Engineer: The target is an ASCH domain-containing protein from Actinomycetes.

Target sequence: MEMNDKLPIIEFAFPGPLRDSLIAAIETGAKTSTSTLLRQYEVGNEALPAVGDTGCVVGSDGERLFALQTTGVDVVRLADVPLDHALAEGEGDTSVAQWRAGHMDFWTSAEIRAELGAEFEPDDDTLVVLERFAVVP

Starting minibinder: GKKTRKELIKEEIEETKKIIEGYEEMIAGGRPPSAKISLKRAARYKELLEESKVLLVELEKLYNS

Predicted complex (target, then binder):
Amino acid sequence: MEMNDKLPIIEFAFPGPLRDSLIAAIETGAKTSTSTLLRQYEVGNEALPAVGDTGCVVGSDGERLFALQTTGVDVVRLADVPLDHALAEGEGDTSVAQWRAGHMDFWTSAEIRAELGAEFEPDDDTLVVLERFAVVP
Amino acid sequence: GKKTRKELIKEEIEETKKIIEGYEEMIAGGRPPSAKISLKRAARYKELLEESKVLLVELEKLYNS
């Protein structure tokens, strides 16, 4: 299948084993969503994804693999993240509590505070961008 | 009691080391969970890593002064 060379690149993680596992989960249909803190878009001065946005997923060796299209975008409170989103992240979580514990471990890390500001303290009211997507055949 | 100057500098050194370790792990392909990372954000993480390395050198000089 020929990939469209003009599509913007989509990166899942940095190159390496995490990227490889996320791409595999997307290809099997186990992963159809991802989470980003709204604050990350704000401090980066980046536009949120929009339904219909299309890009090309890149592998760990830089190879363009397949096209991916945004099918849904919701901004919700951390406390309101639904189970279907947690399951769709494709990381083996079986409950919202399990999903939240893993994400909070990352979102309270020193490196994320460095990105988001020393006063950043995620809580129930923290806004999370839930992005859903599908592989374009 | 209140923390000394040297104790405060040491706390900043340890926090800065955690930041460096976190970004190095991320760039090596081990973090974050489930992340789509824009090109702009990926570049920012590399900048923050380098800024943190510079800060660590300056903090260590200050600690030893």

Analyst: All structures and binding effects discussed here are computed, not measured.

Engineer: The binder's Lys40, in helix 2, hydrogen-bonds to the backbone of target Gly44 and rests against target Glu46. What does K40Q do?

Analyst: Predicted binding is essentially unchanged. Glutamine keeps the hydrogen bond, and the lost Glu46 contact seems dispensable. The starting design remains the template, which only an improved mutant replaces.

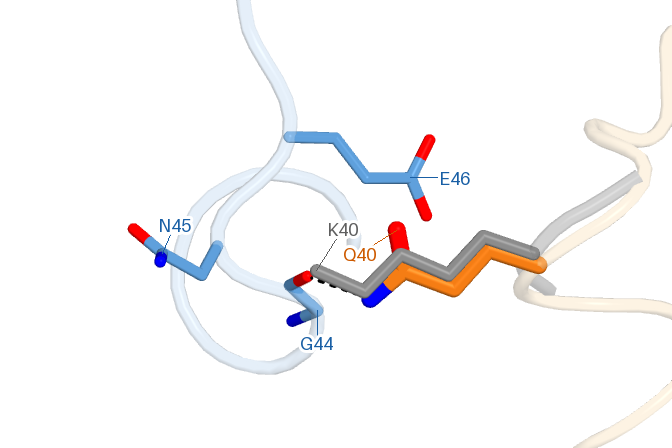
K40Q near target Gly44, Asn45 and Glu46, with the old side chain gray, the new one orange and target residues blue. Each close-up shows one of several predicted models, with close polar atoms joined by dashes; the text goes by what most predictions agree on, which may be fewer bonds.

Engineer: Gly29, in the binder's loop, shares a backbone hydrogen bond with target Leu18. How about G29L?

Analyst: It is computed to be neutral. Leucine loses that bond and only grazes target Pro17. Binder Arg31 also parts from target Phe106 and Glu111, while binder Ser34 reaches Leu18. The contacts don't explain why the losses cost so little.

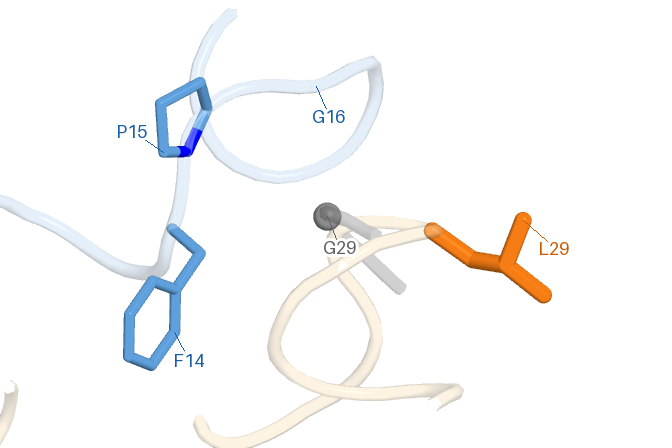
G29L beside target Phe14, Pro15 and Gly16.

Engineer: And R41K, where the helix 2 arginine forms a salt bridge with target Glu46?

Analyst: The mutant is expected to bind about as well as the template. Lysine pairs with target Glu115 instead, suggesting that a positive charge here can use either acidic partner.

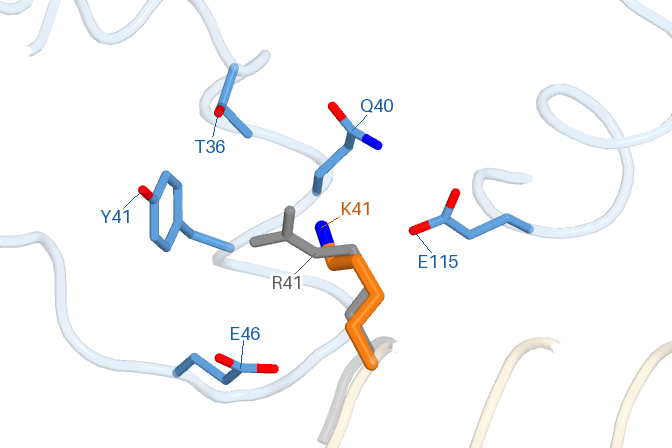
R41K with target Gln40, Glu46 and Glu115.

Engineer: Binder Ile19, in helix 1, lies against target Ala110 and Ala114, and binder Leu48, in helix 2, against target Glu115. What about I19F with L48G?

Analyst: This is expected to be a much weaker binder. Phe19 keeps only Ala110, Gly48 has no lasting contact, and binder Tyr23 loses its hydrogen bond to target Glu111. The ring may be too bulky, or glycine may loosen its helix, but the effects can't be separated.

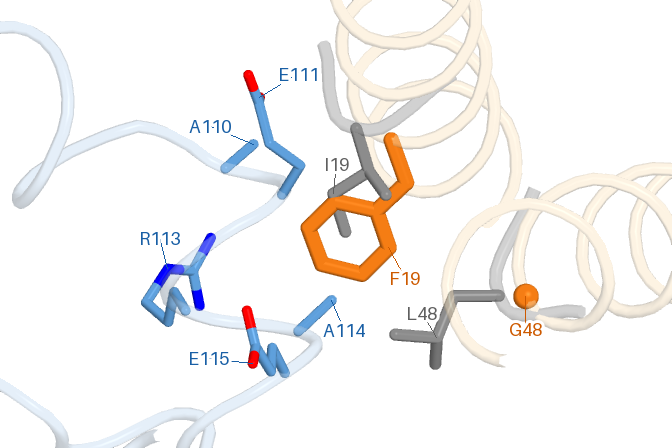
I19F and L48G with target Ala110, Ala114 and Glu115.

Engineer: In the binder's loop, Arg31 forms salt bridges with target Asp105 and Glu111 and touches Phe106. Binder Ser34 hydrogen-bonds to target Lys31, Glu89 and Glu91. What happens with R31P and S34D?

Analyst: Together they are computed to be neutral. Proline merely brushes target Leu18, while aspartate hydrogen-bonds to target Thr34 and the Ser35 backbone, close to the like charge of Glu89. The new bonds may offset the lost bridges, or those bridges may contribute little.

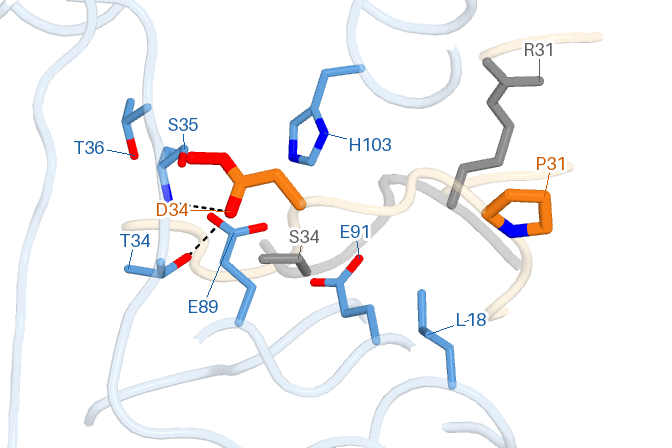
R31P and S34D with target Leu18, Thr34, Ser35 and Glu89.

Engineer: Ile37, in the binder's loop, pairs its backbone with target Glu11 and nestles against Ala13 and Phe14. How does I37S fare with L48Y, at the position facing target Glu115?

Analyst: The pair is computed to be unfavorable. Ser37 keeps the backbone bond but gives up Ala13 and Phe14, while Tyr48 still meets Glu115. Lost hydrophobic contact is a plausible cause, though the tyrosine could contribute.

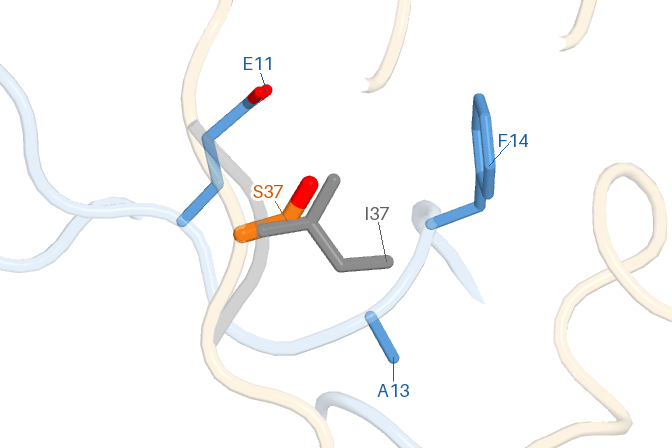
I37S with target Glu11, Ala13 and Phe14.

Engineer: Next along the loop, binder Ser38 hydrogen-bonds to target Glu46. What does S38H give?

Analyst: A weaker binder is expected. Histidine loses that bond and only skims target Glu11, Thr36, Tyr41 and Glu131. The binder's hydrogen bonds to target Leu18 and Gly44 also disappear, so the larger side chain probably shifts the loop.

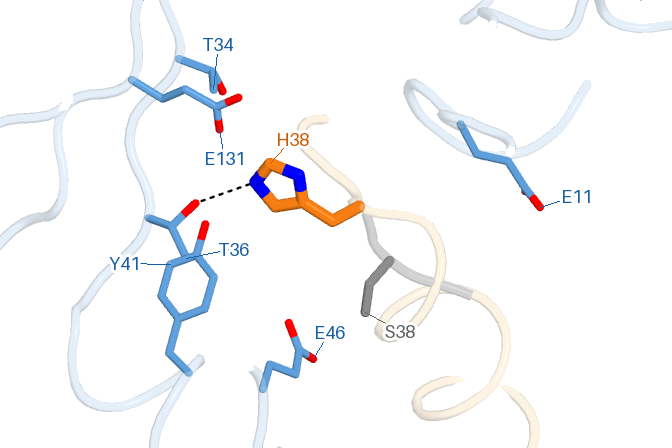
S38H among target Glu11, Thr36, Tyr41, Glu46 and Glu131.

Engineer: Tyr23, in the binder's helix 1, leans on target Glu111 and hydrogen-bonds to its backbone. What about Y23F?

Analyst: The substitution is computed to be favorable, and this mutant becomes the template. Phenylalanine touches target Glu111 and Ala114, and new salt bridges join binder Glu15 to target Arg113 and binder Arg41 to target Glu115. Removing the hydroxyl may let the helix settle better, or avoid the cost of stripping water from a polar group.

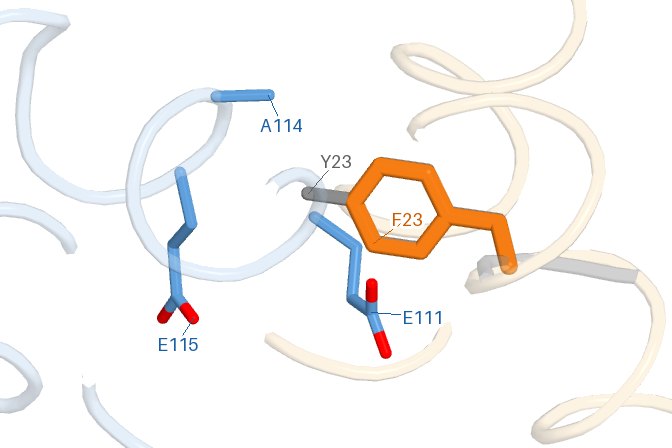
Y23F with target Glu111, Ala114 and Glu115.

Engineer: Binder Lys36, in the loop, lies along target Ile10 and Phe12 and forms a salt bridge with Glu131. Does K36R matter?

Analyst: Computed binding stays level. Arginine keeps Ile10, Phe12 and the bridge, so either long, positive side chain appears to fit.

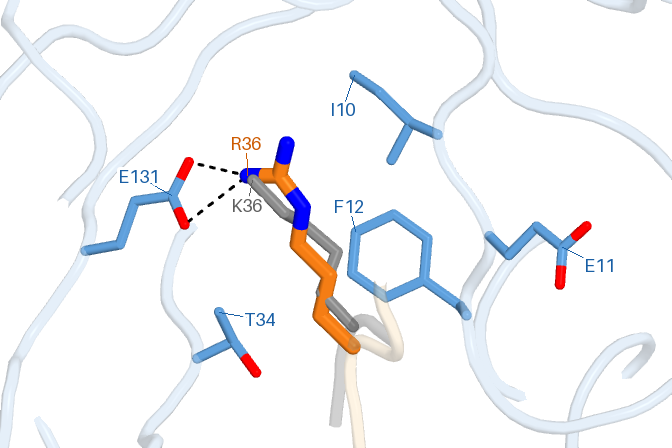
K36R with target Ile10, Phe12 and Glu131.

Engineer: What about S34D alone? In this template, the serine hydrogen-bonds to target Glu91.

Analyst: It is computed to make little difference. Aspartate gains a salt bridge with target Lys31 and hydrogen bonds to Thr34 and the Ser35 backbone. Repulsion from nearby target Glu89 and Glu91 may cancel those gains.

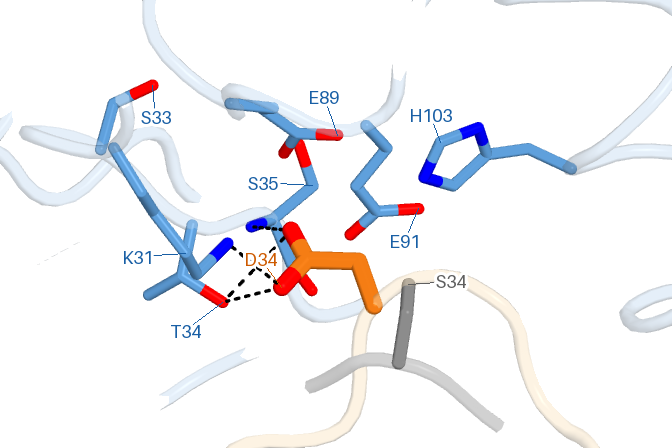
S34D with target Lys31, Thr34, Ser35, Glu89 and Glu91.

Engineer: Lys46, in the binder's helix 2, contacts target Phe14. How does reversing its charge with K46E turn out?

Analyst: The mutant is expected to be neither a stronger nor a weaker binder. Glutamate hardly reaches Phe14, and binder Arg41 loses its bridge to target Glu115. Neither interaction seems essential.

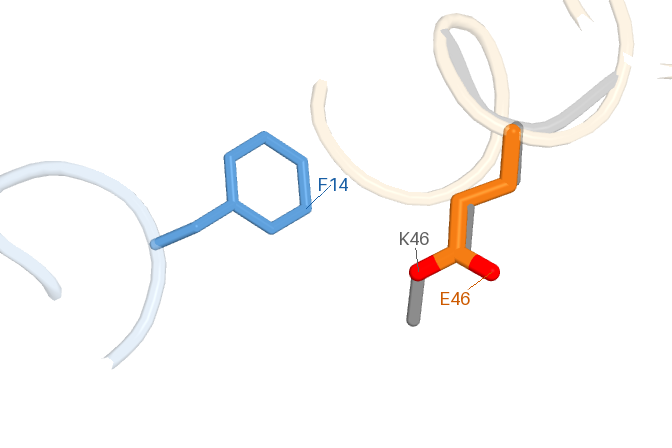
K46E beside target Phe14.

Engineer: And S34V, which puts a nonpolar group in place of the serine bonded to target Glu91?

Analyst: That is computed to be neutral. Valine settles against target Ala13 and Phe106, perhaps trading the hydrogen bond for hydrophobic contact of similar worth.

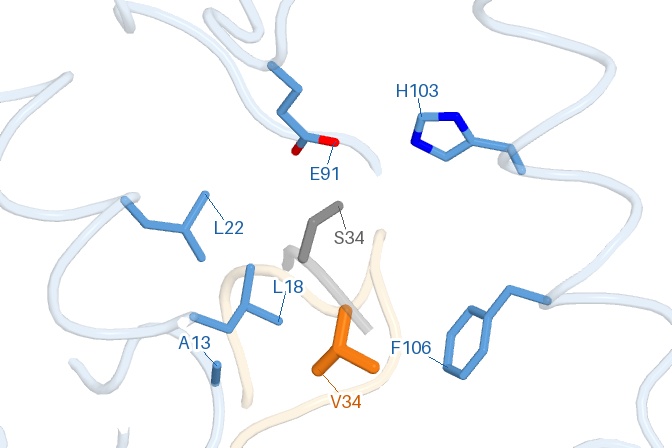
S34V with target Ala13, Glu91 and Phe106.

Engineer: Beside that serine, binder Pro33 rests on target Phe106. What do P33A and S34N do together?

Analyst: Expected binding is about the same. Both new residues touch Phe106, and asparagine hydrogen-bonds to target Gln40, while binder Glu15 loses its bridge to target Arg113. This stretch of loop seems able to find alternative partners.

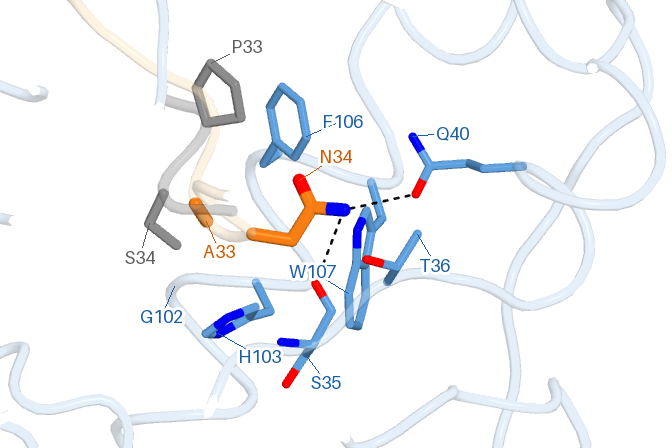
P33A and S34N near target Gln40 and Phe106, with the old binder laid onto the new pose.

Engineer: Binder Ala28, in helix 1, has only glancing contact with target Pro15, Gly16 and Pro17. What about A28F?

Analyst: No real change in binding is predicted. The ring finds no steady partner and probably faces solvent. The backbone bond between binder Gly29 and target Leu18 is lost, again without evident cost.

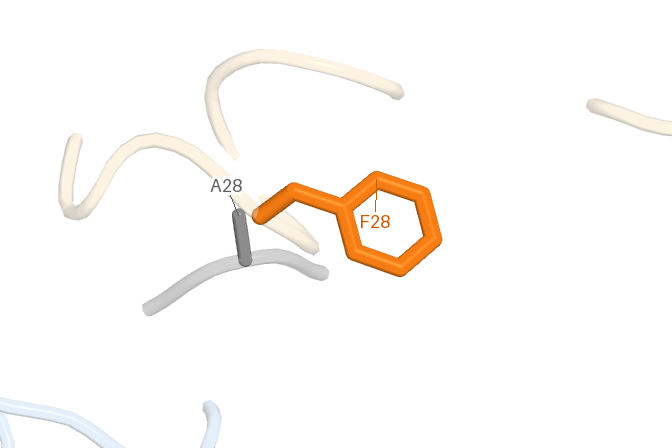
A28F, with no target residue close enough to be drawn.

Engineer: How about I19A with P32V? Binder Ile19 touches target Ala110 and Ala114, and the loop's Pro32 touches target Phe106.

Analyst: This mutant is expected to be a stronger binder, so both substitutions join Y23F in the template. Ala19 keeps Ala110, and Val32 moves to target Ala13. Binder Pro33 gains contact with target Ile112 and a backbone hydrogen bond to Trp107, while binder Met26 leaves Phe106 and Ser34 leaves target Glu91. Helix and loop may seat better, but neither substitution can be credited alone.

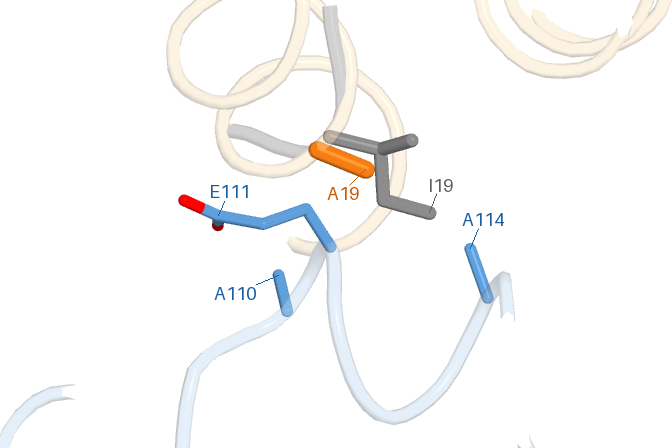
I19A with target Ala110, Glu111 and Ala114.

Engineer: Binder Arg41 still forms its salt bridge with target Glu46. What does R41Y do?

Analyst: It is computed to be strongly unfavorable. Tyrosine lies against target Gln40 and Gly44 and bonds to the Gln40 backbone, but the bridge is gone and the binder's loop contacts rearrange. Since lysine is tolerated here, losing the positive charge is the likely problem.

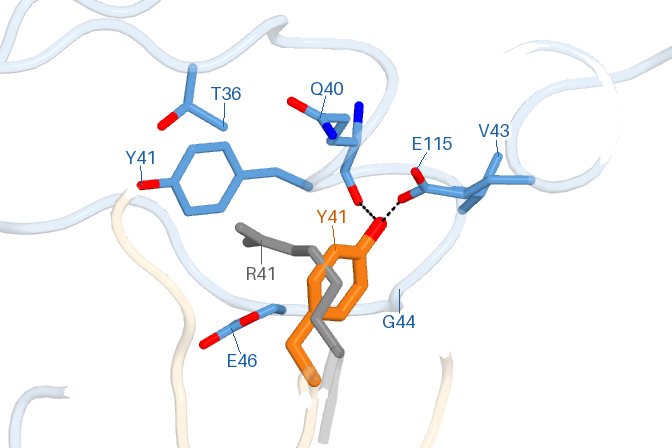
R41Y with target Gln40, Gly44, Glu46 and Glu115.

Engineer: In the binder's helix 1, Ala19 touches target Ala110, and Gly22 just reaches target Glu111. What about A19I with G22A?

Analyst: The result is expected to be a weaker binder. Ile19 regains target Ala114 and Ala22 meets Glu111, but binder Glu15 comes away from Ala110. Added bulk may hold the helix off the target, though either substitution could be responsible.

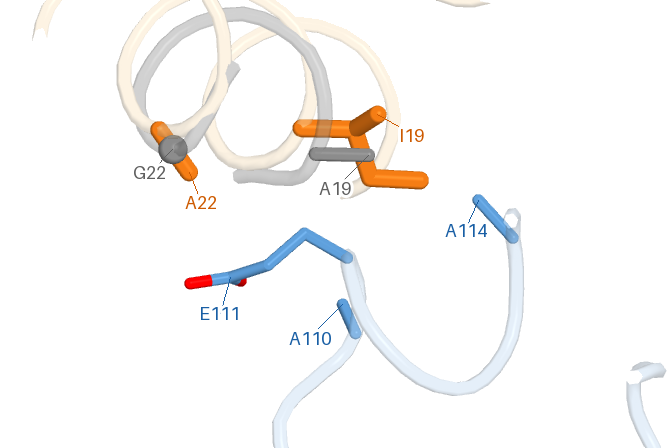
A19I and G22A with target Ala110, Glu111 and Ala114.

Engineer: Binder Phe23 sits against target Glu111 and Ala114. How does F23I compare?

Analyst: It is computed to be roughly neutral, so the template stands. Isoleucine only grazes Glu111, suggesting that phenylalanine's advantage over tyrosine owes more to the missing hydroxyl than to ring contacts.

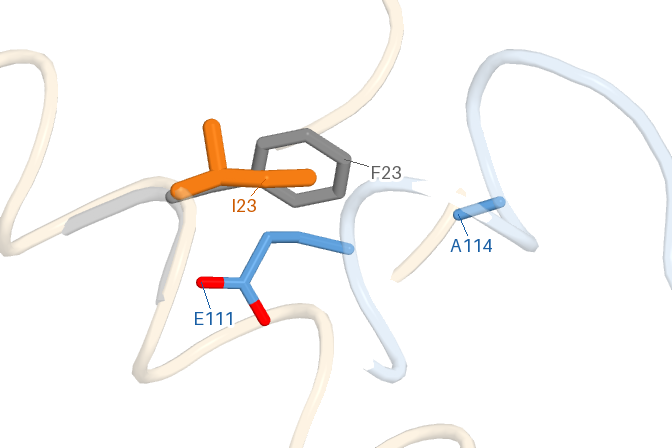
F23I with target Glu111 and Ala114.

Engineer: Which design comes out best overall?

Analyst: The one carrying I19A, Y23F and P32V. It is expected to be a much stronger binder than the starting design, and its interface is predicted with confidence.

Final sequence: GKKTRKELIKEEIEETKKAIEGFEEMIAGGRVPSAKISLKRAARYKELLEESKVLLVELEKLYNS

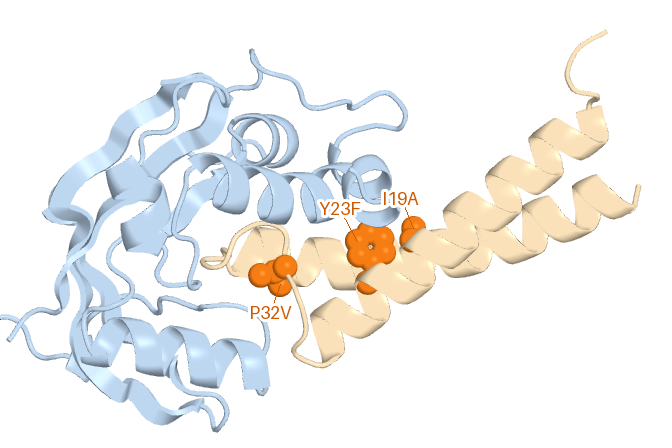
The whole final complex, target pale blue and binder pale orange, with side chains that differ from the start as orange spheres.

Engineer: So what does this target want from a binder?

Analyst: The predictions favor a loop whose backbone, at binder Ala35 and Ile37, pairs with target Ala13 and Glu11. Binder Met26, Ile27, Ile37, Ala42 and Tyr45 form a largely hydrophobic cluster around target Phe14, though none is varied on its own. Lysine or arginine suits binder position 36, facing target Glu131, and position 41, near target Glu46 and Glu115. A small hydrogen-bonding serine suits position 38.

Against the target helix bearing Ala110 and Ala114, the predictions favor a nonpolar residue at binder position 23. On the evidence of paired substitutions, they also favor small residues at 19 and 22, together with valine at 32. Binder positions 28, 29, 34, 40 and 46 tolerate the replacements tried.

They argue against tyrosine in place of the charge at 41 and against histidine at 38. Less certainly, they disfavor bulk at 19, serine at 37, and glycine or tyrosine at 48.